Reading a nanobody interface with a DUF2442 protein

The starting design is a 122-residue nanobody that sits against a DUF2442 domain-containing protein from Bacteroidota, using all three binding loops (CDR1 to CDR3) and part of its framework.

Target sequence, possibly one domain of the protein: MNKITKISISEPYKLLCFFNNGEQRILDLEKILDPEKKFVSKVLTVNTFKKVRIDSFGGVSWEGVAEMKDLDGRIIPCDYDICPDFAYLNSTPI

Starting design: QVQLVETGGGLVQAGGSLRLSCAASGNTFGISRMGWYRQAPGKQRELVAAISHDGSTKYADSVQGRFTISRDNAKNAVYLQMNSLTPEDTAVYFCNARPNTVDADELIEHYWGQGTQVTVSS

In silico complex, binder last:
């Protein structure tokens, strides 16, 4: 299974991703994500993008950037995340 | 849409075990994670355990080592094995499915089951 073990941040909105299979790949989020979507427009800002972290599922996430509706109908913050398989399939090798 | 059906809740004495099941139906193509939340009276809903499509797991600290989440991809089902139960585990347990974040427009539209009561007596 693909898992990201290390990341480096490149501007404007690229991640160098190190995968558990030893590959290094560039994930160009400006090309891959749809900027018309609300949370993508938040992620693709310099101050937010640089706060990216590897999550416990082996992908990457931005803490608290997205919103969800919980069971009670409240709008609460949640992470915006990219799963490791999506990252692998949409990145290019170095 | 995705529909979630929980089974397996009930009354159990402290130290006992229960196994919860959650079956997902409908269009599950875009679901990245499934898991369990719980809510005790007067408390906020908290994550108990989650499992991704590829089998990676996360647990709340309070259940680590006692609870095990697993999945059956062929059945689109997740299971929560709960061992060494204490009265503090008493809550309504909700199955949850989280869609892929990259597909979301305005909100991450989680799917929820109706909940199943777990009561642990002393």
């Amino acid at each position: 299974m693909n898992k990201i073990t290390k990341i480096s941040i490149s501007e404007p909105y690229k991640l160098l991703c190190f995968f558990n299979n030893g590959e290094q790949r560039i994930l160009d989020l400006e090309k891959i994500l749809d900027p018309e979507k609300k949370f993508v427009s938040k992620v693709l800002t310099v101050n937010t993008f640089k706060k990216v972290r590897i999550d416990s599922f082996g992908g990457v996430s931005w803490e608290g950037v997205a919103e969800m509706k919980d069971l009670d109908g409240r709008i609460i913050p949640c992470d915006y995340d990219i799963c490791p398989d999506f990252a692998y399939l949409n990145s290019t090798p170095i | 849409q995705v529909q979630l059906v929980e089974t397996g809740g009930g009354l159990v004495q402290a130290g006992g075990s229960l196994r919860l099941s959650c079956a997902a139906s409908g269009n599950t193509f875009g679901i990245s994670r499934m898991g369990w939340y719980r809510q005790a009276p007067g408390k906020q809903r908290e994550l108990v355990a989650a499992i991704s499509h590829d089998g990676s797991t996360k647990y709340a600290d309070s259940v680590q080592g006692r609870f095990t989440i697993s999945r059956d991809n062929a059945k689109n089902a997740v299971y929560l094995q709960m061992n060494s139960l204490t009265p503090e585990d008493t809550a309504v347990y909700f199955c949850n499915a989280r869609p892929n974040t990259v597909d979301a427009d305005e909100l991450i539209e989680h799917y929820w089951g109706q909940g199943t009561q777990v009561t642990v007596s002393s």

All structures and binding outcomes here are computed, not measured. Numbering is sequential along each chain and follows no antibody scheme.

The binder's Arg33 and Arg98 form salt bridges with target Asp81, while CDR2 gathers around target Phe57. In CDR3, Leu107 and Ile108 lie against target Met68 and its neighbours, and framework residues cover target Leu71. Each design is made from the best so far, called the baseline, and compared with it.

What happens with R33Y in CDR1 plus L107D and I108V in CDR3? Prediction: the design scores far below the baseline. It has no reliable pose, so only the old contacts guide us. Tyrosine cannot replace Arg33's salt bridges to target Asp55 and Asp81, and aspartate puts charge where Leu107 meets target Met68 and Ile75. No single swap can be blamed.

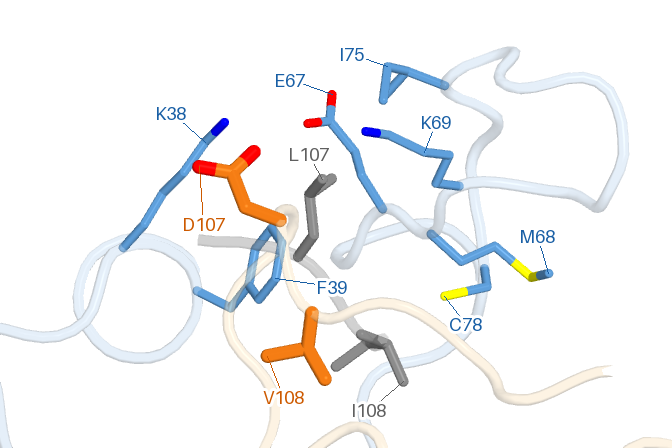
I108V and L107D, laid onto the baseline pose near target Phe39, Met68 and Ile75, with old side chains gray, new ones orange and target residues blue. These views use one predicted model apiece and draw its polar contacts as dashes; the discussion ignores those that don't recur across predictions.

What does V102Q do in CDR3? Prediction: predicted binding is essentially unchanged, and the baseline stays. Valine touches target Leu33 and Phe86, and its backbone hydrogen bonds to target Lys37. Glutamine keeps only Phe86, suggesting that the other contacts are dispensable.

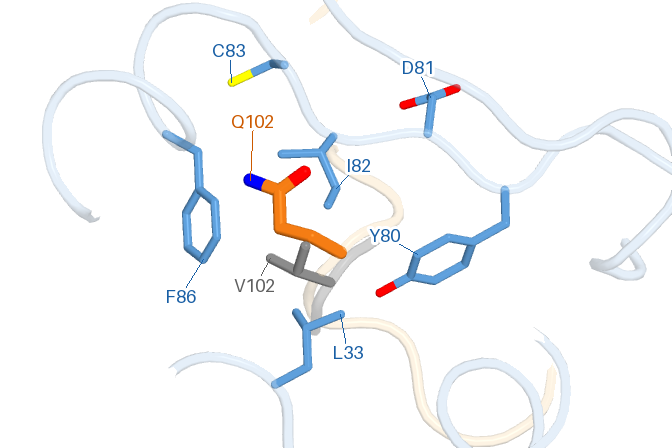
V102Q beside target Leu33 and Phe86.

How about T101E, V102W and D105T, all in CDR3? Prediction: predicted binding is reduced. The pose is uncertain. Glutamate replaces a threonine resting on target Tyr80, between two aspartates that might repel it, though tryptophan's bulk or the loss of Asp105 could also matter.

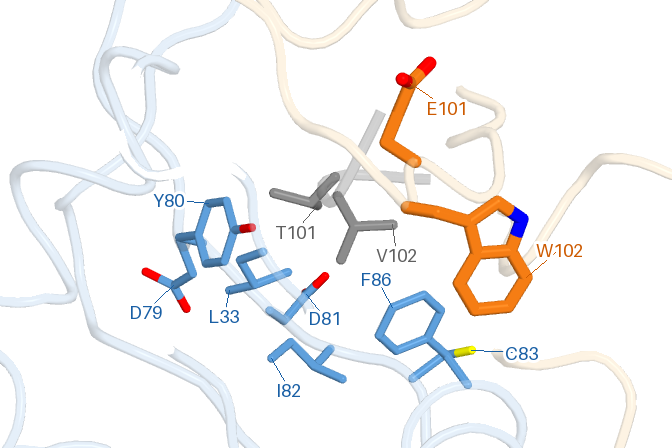
V102W and T101E near target Tyr80, Asp81 and Phe86.

What if CDR2 takes S56E and K58Q while CDR3 takes A104Y? Prediction: this scores below the baseline. Originally, binder Ser56 hydrogen bonds to target Lys3 and joins Lys58 against target Phe57, while Ala104 grazes target Lys37. Without a dependable new pose, the cause stays open.

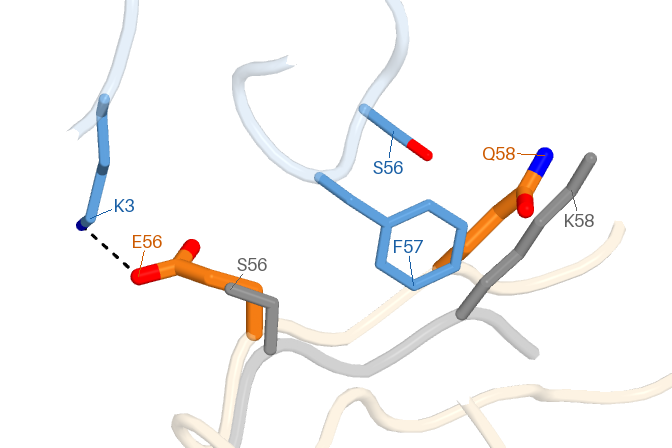
S56E and K58Q with target Lys3, Ser56 and Phe57.

What follows from A50I in CDR2? Prediction: predicted binding is sharply reduced. Alanine only brushes target Phe57. The new design cannot be placed confidently, but a larger, branched side chain may crowd the space that ring occupies.

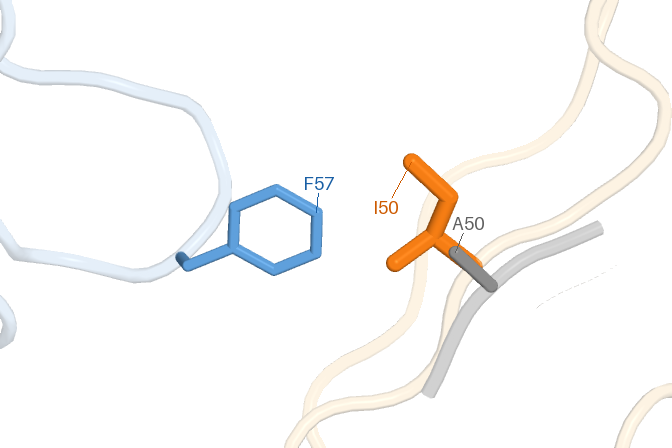
A50I next to target Phe57.

How does H110Q in CDR3 fare? Prediction: it scores below the baseline. Histidine lies against target Met68. Its flat ring may suit methionine better than a flexible amide does, although glutamine's placement is unresolved.

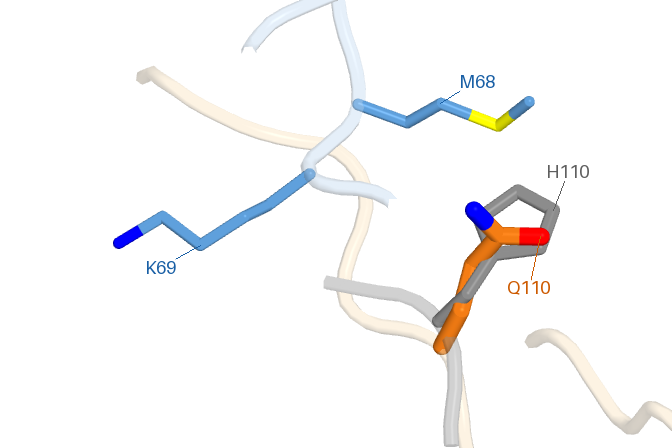
H110Q near target Met68 and Lys69.

What about T101W in CDR3? Prediction: predicted binding is reduced. Threonine fits against target Tyr80, and no trustworthy pose emerges with tryptophan. The site may lack room for a double ring.

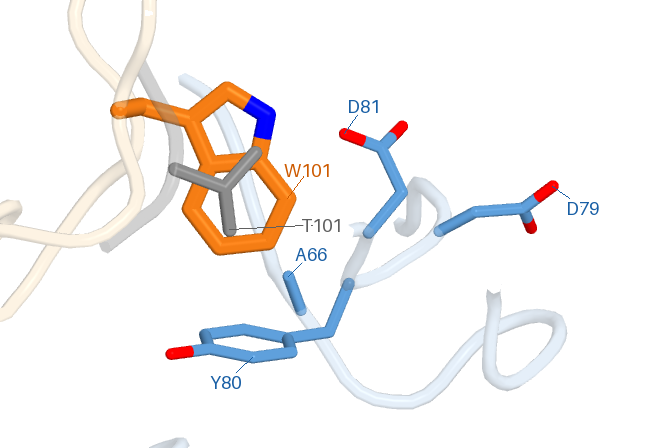
T101W with target Asp79, Tyr80 and Asp81.

Where does D103S in CDR3 land? Prediction: the design scores below the baseline. Asp103 hydrogen bonds to target Lys37 through its backbone, which serine also has. With the new pose unsettled, the contacts do not explain the loss.

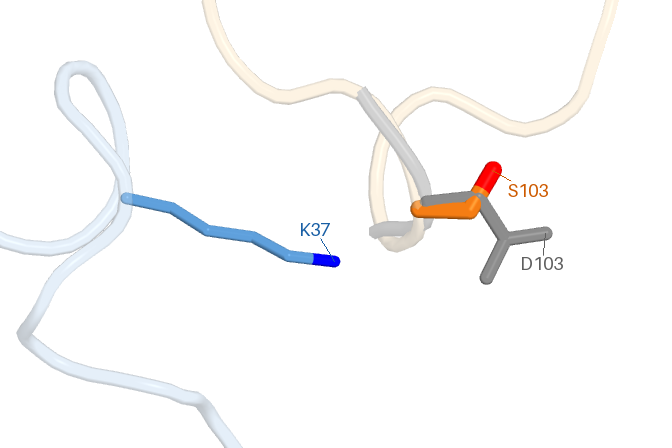
D103S beside target Lys37.

What comes of A104Y, D105Y and I108Y in CDR3? Prediction: predicted binding is greatly reduced. In the baseline, Asp105 and Ile108 pair their backbones with target Lys38 and Glu67, and Ile108 nestles among target Phe39, Ala66, Met68 and Cys78. Three added rings might disrupt this close fit, but there is no firm pose to check.

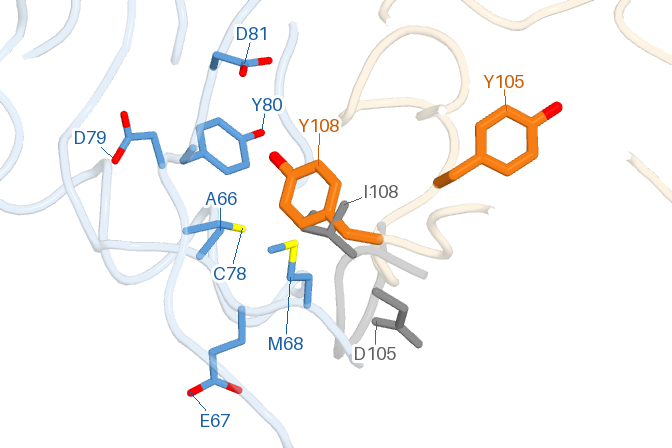
I108Y and D105Y with target Ala66, Glu67, Met68 and Cys78.

What does R33N do in CDR1? Prediction: it scores far below the baseline. Arginine bridges to target Asp55 and Asp81 and leans on target Phe57. The new pose is doubtful, but short, neutral asparagine probably lacks the reach and charge this acidic patch favors.

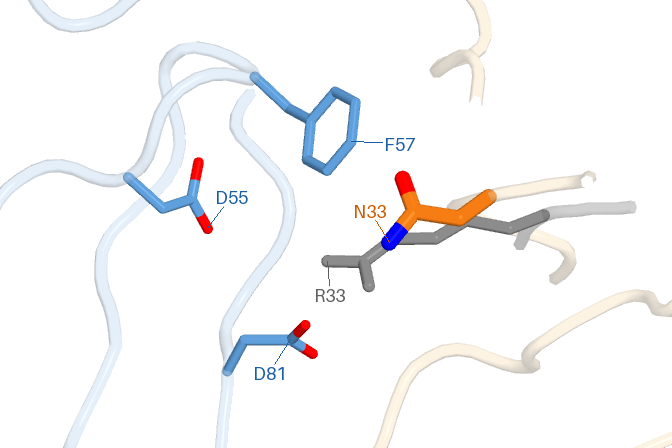
R33N with target Asp55, Phe57 and Asp81.

And A50L in CDR2 with D105R and I108K in CDR3? Prediction: predicted binding is strongly reduced. No clear pose results. Leucine may crowd target Phe57, as proposed for isoleucine, and lysine brings charge to Ile108's nonpolar site. Neither effect can be separated from the charge reversal at binder position 105.

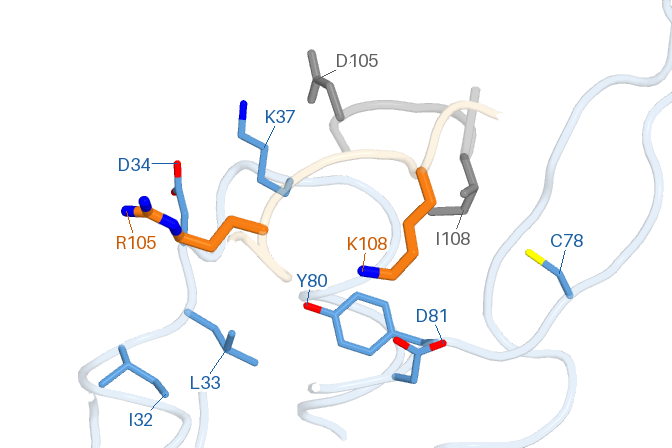
I108K and D105R with target Asp34, Lys37 and Cys78.

What happens with D105N alone? Prediction: the design scores below the baseline. Asp105 pairs its backbone with target Lys38, as asparagine could in principle. The pose is unreliable, but negative charge may be useful near target Lys37 and Lys38.

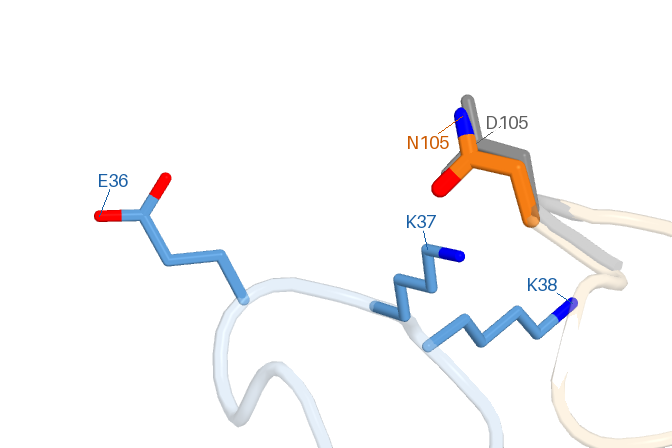
D105N near target Glu36, Lys37 and Lys38.

How do R33L in CDR1 and S56Q and K58N in CDR2 combine? Prediction: predicted binding is reduced. All three original residues touch target Phe57, and leucine cannot form Arg33's salt bridges. Lacking a credible pose, we cannot say why the drop is smaller than with R33N.

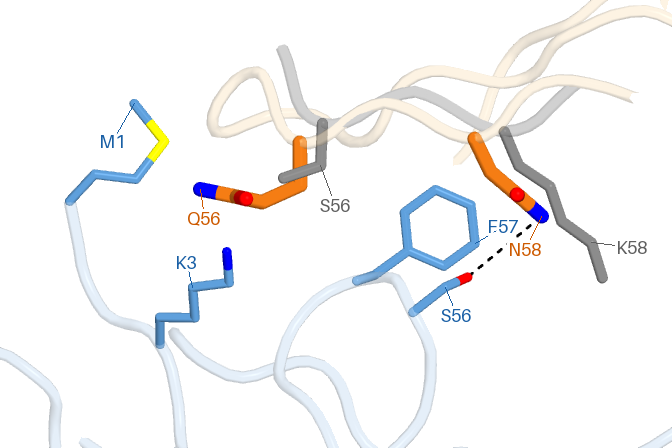
S56Q and K58N with target Met1, Lys3 and Phe57.

What about T101S in CDR3? Prediction: predicted binding is greatly improved, and this becomes the baseline. Serine keeps threonine's contact with target Tyr80 and also meets target Asp81, hydrogen bonding to both its backbone and its side chain. Elsewhere, binder Ala50 now rests against target Phe57. Removing a methyl group plausibly lets the hydroxyl settle closer, and a tight site would also fit the result with tryptophan.

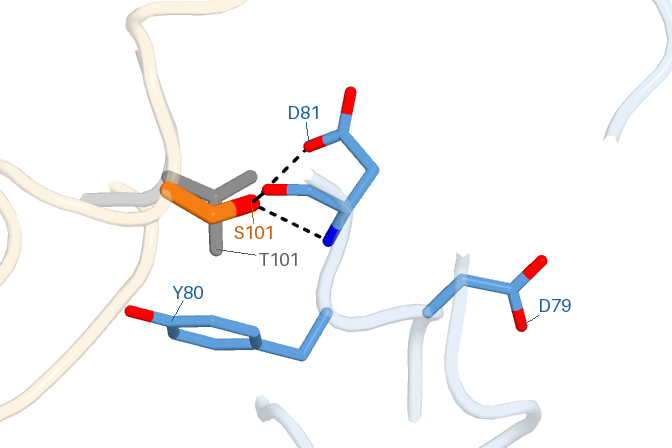
T101S with target Asp79, Tyr80 and Asp81.

What does E106G do in CDR3? Prediction: it scores far below the new baseline. Both glutamate and glycine merely skim target Lys38 and Phe39. However, binder Asp105 loses its backbone bond to target Lys38, and Leu107 loses contact with target Met68. Glycine's flexibility may loosen the loop, so a residue with little direct contact can still matter to its neighbours.

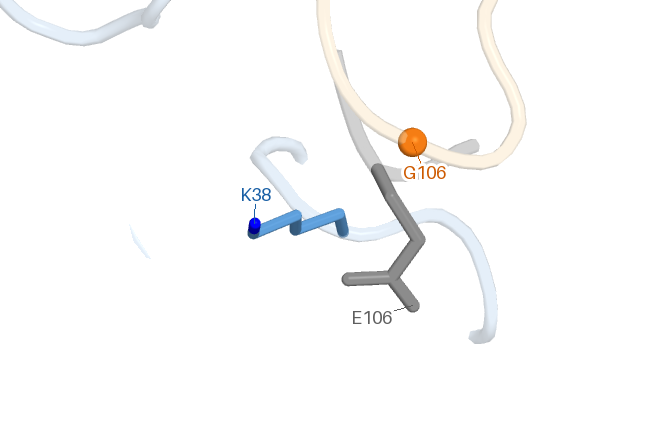
E106G beside target Lys38.

What if S52R and D54V in CDR2 accompany R98G in CDR3? Prediction: predicted binding is sharply reduced. Arg52 keeps serine's contact with target Phe57, reaches target Cys83 and bridges to target Asp81, while Val54 still touches target Met1. Glycine forfeits Arg98's salt bridge to Asp81 and its hydrogen bond to the target's Asp79 backbone, and binder Ile108 leaves target Phe39 and Cys78. Gains elsewhere, including a bridge from binder Lys58 to target Asp79, apparently do not compensate.

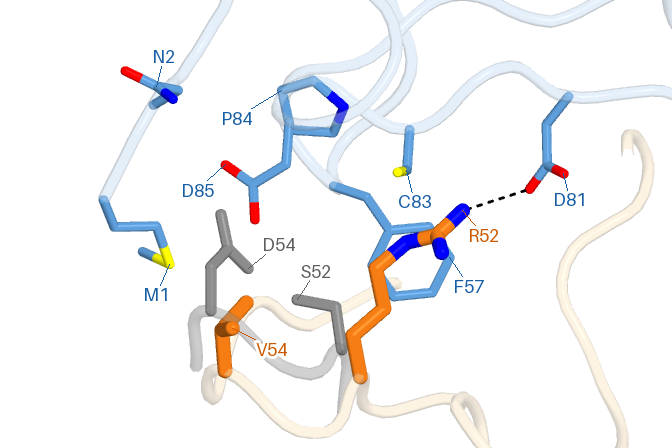
D54V and S52R with target Met1, Phe57, Asp81 and Cys83.

How does S56H in CDR2 fare? Prediction: it scores above the baseline and is carried forward with T101S. Just before this swap, binder Ser56 contacts only target Phe57. Histidine keeps that contact, adds target Met1 and Lys3, and hydrogen bonds to the backbone of target Asn2. Its greater reach seems to bring the target's N-terminus into the interface.

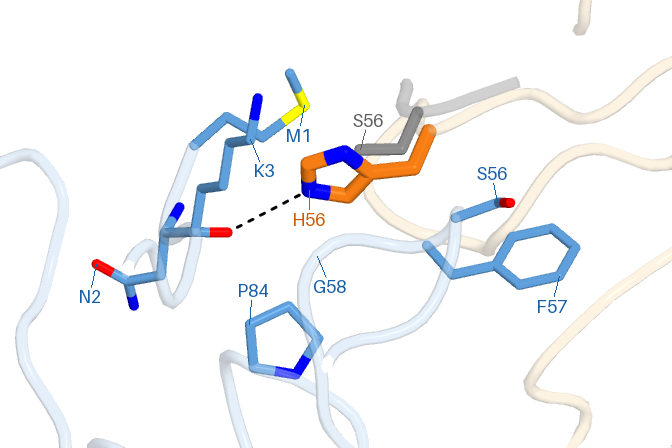
S56H with target Met1, Asn2, Lys3 and Phe57.

What follows from D54G and H56I in CDR2 with P99F in CDR3? Prediction: predicted binding is improved, and all three swaps join the baseline. Glycine removes a negative charge near target Asp85, perhaps easing repulsion. Isoleucine retains target Met1, Lys3 and Phe57 without histidine's hydrogen bond, and neither residue at binder position 99 touches the target steadily. Binder Glu106 gains a backbone hydrogen bond to target Lys38, while Arg33 loses its bridge to target Asp55. The credit belongs to the combination.

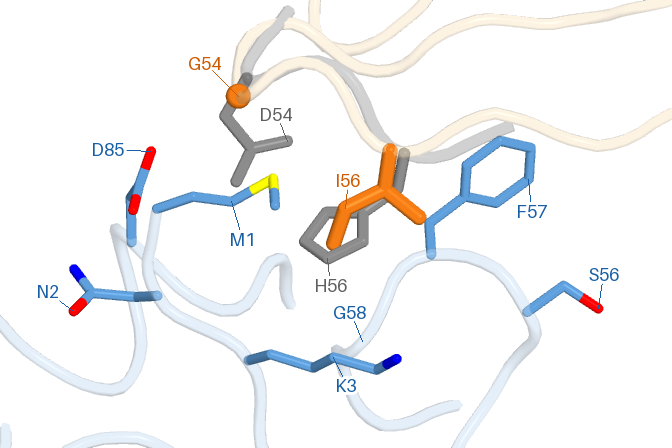
H56I and D54G with target Met1, Lys3, Phe57 and Asp85.

What does I108V do alone in CDR3? Prediction: predicted binding is about unchanged, so the baseline keeps isoleucine. Valine preserves the backbone pairing with target Glu67 and the contact with Cys78, but gives up target Phe39 and Ala66. Binder Ala104 picks up Phe39 and Arg33 regains target Asp55, which may offset the loss. This hints that R33Y or L107D drove the earlier triple swap's decline, though the baseline differs.

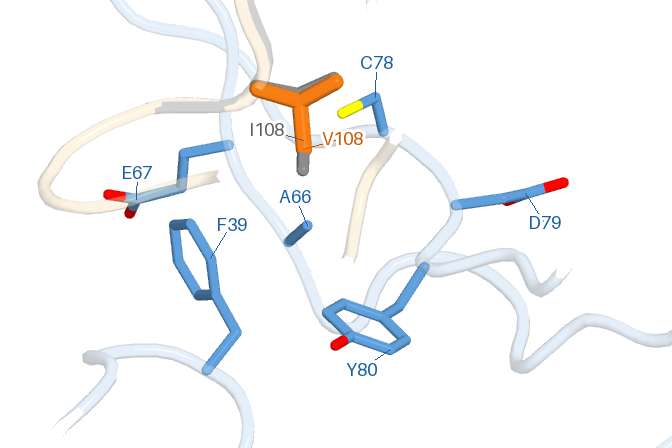
I108V with target Phe39, Ala66, Glu67 and Cys78.

The best design carries D54G, S56I, P99F and T101S relative to the start. It scores far above the starting design, and its interface is modelled with confidence.

Final design: QVQLVETGGGLVQAGGSLRLSCAASGNTFGISRMGWYRQAPGKQRELVAAISHGGITKYADSVQGRFTISRDNAKNAVYLQMNSLTPEDTAVYFCNARFNSVDADELIEHYWGQGTQVTVSS

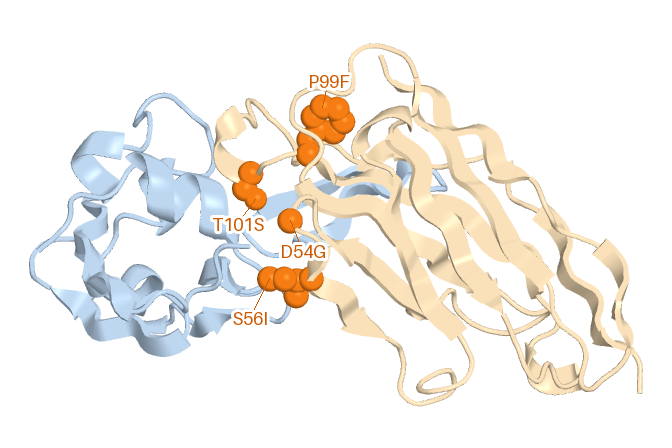
The whole final complex, with the target pale blue, the binder pale orange and side chains that differ from the start as orange spheres.

So what does this target want from a binder? The predictions favor arginines at binder positions 33 and 98 and a small serine at 101, all converging on target Asp81. Around target Phe57, they favor alanine at binder position 50 and a side chain at 56, such as histidine or isoleucine, that reaches the target's N-terminus. Binder Gly54 and Phe99 are supported only in combination with Ile56.

Along CDR3, the predictions favor keeping Asp103, Asp105, Glu106 and His110, with leucine retained at 107 and isoleucine or valine at 108, so that the backbone pairs with target Lys38 and Glu67. Binder position 102 accepts valine or glutamine. The changes to avoid are added bulk at binder positions 50 and 101, glycine at 106, and removal of the arginines facing the target's acidic patch.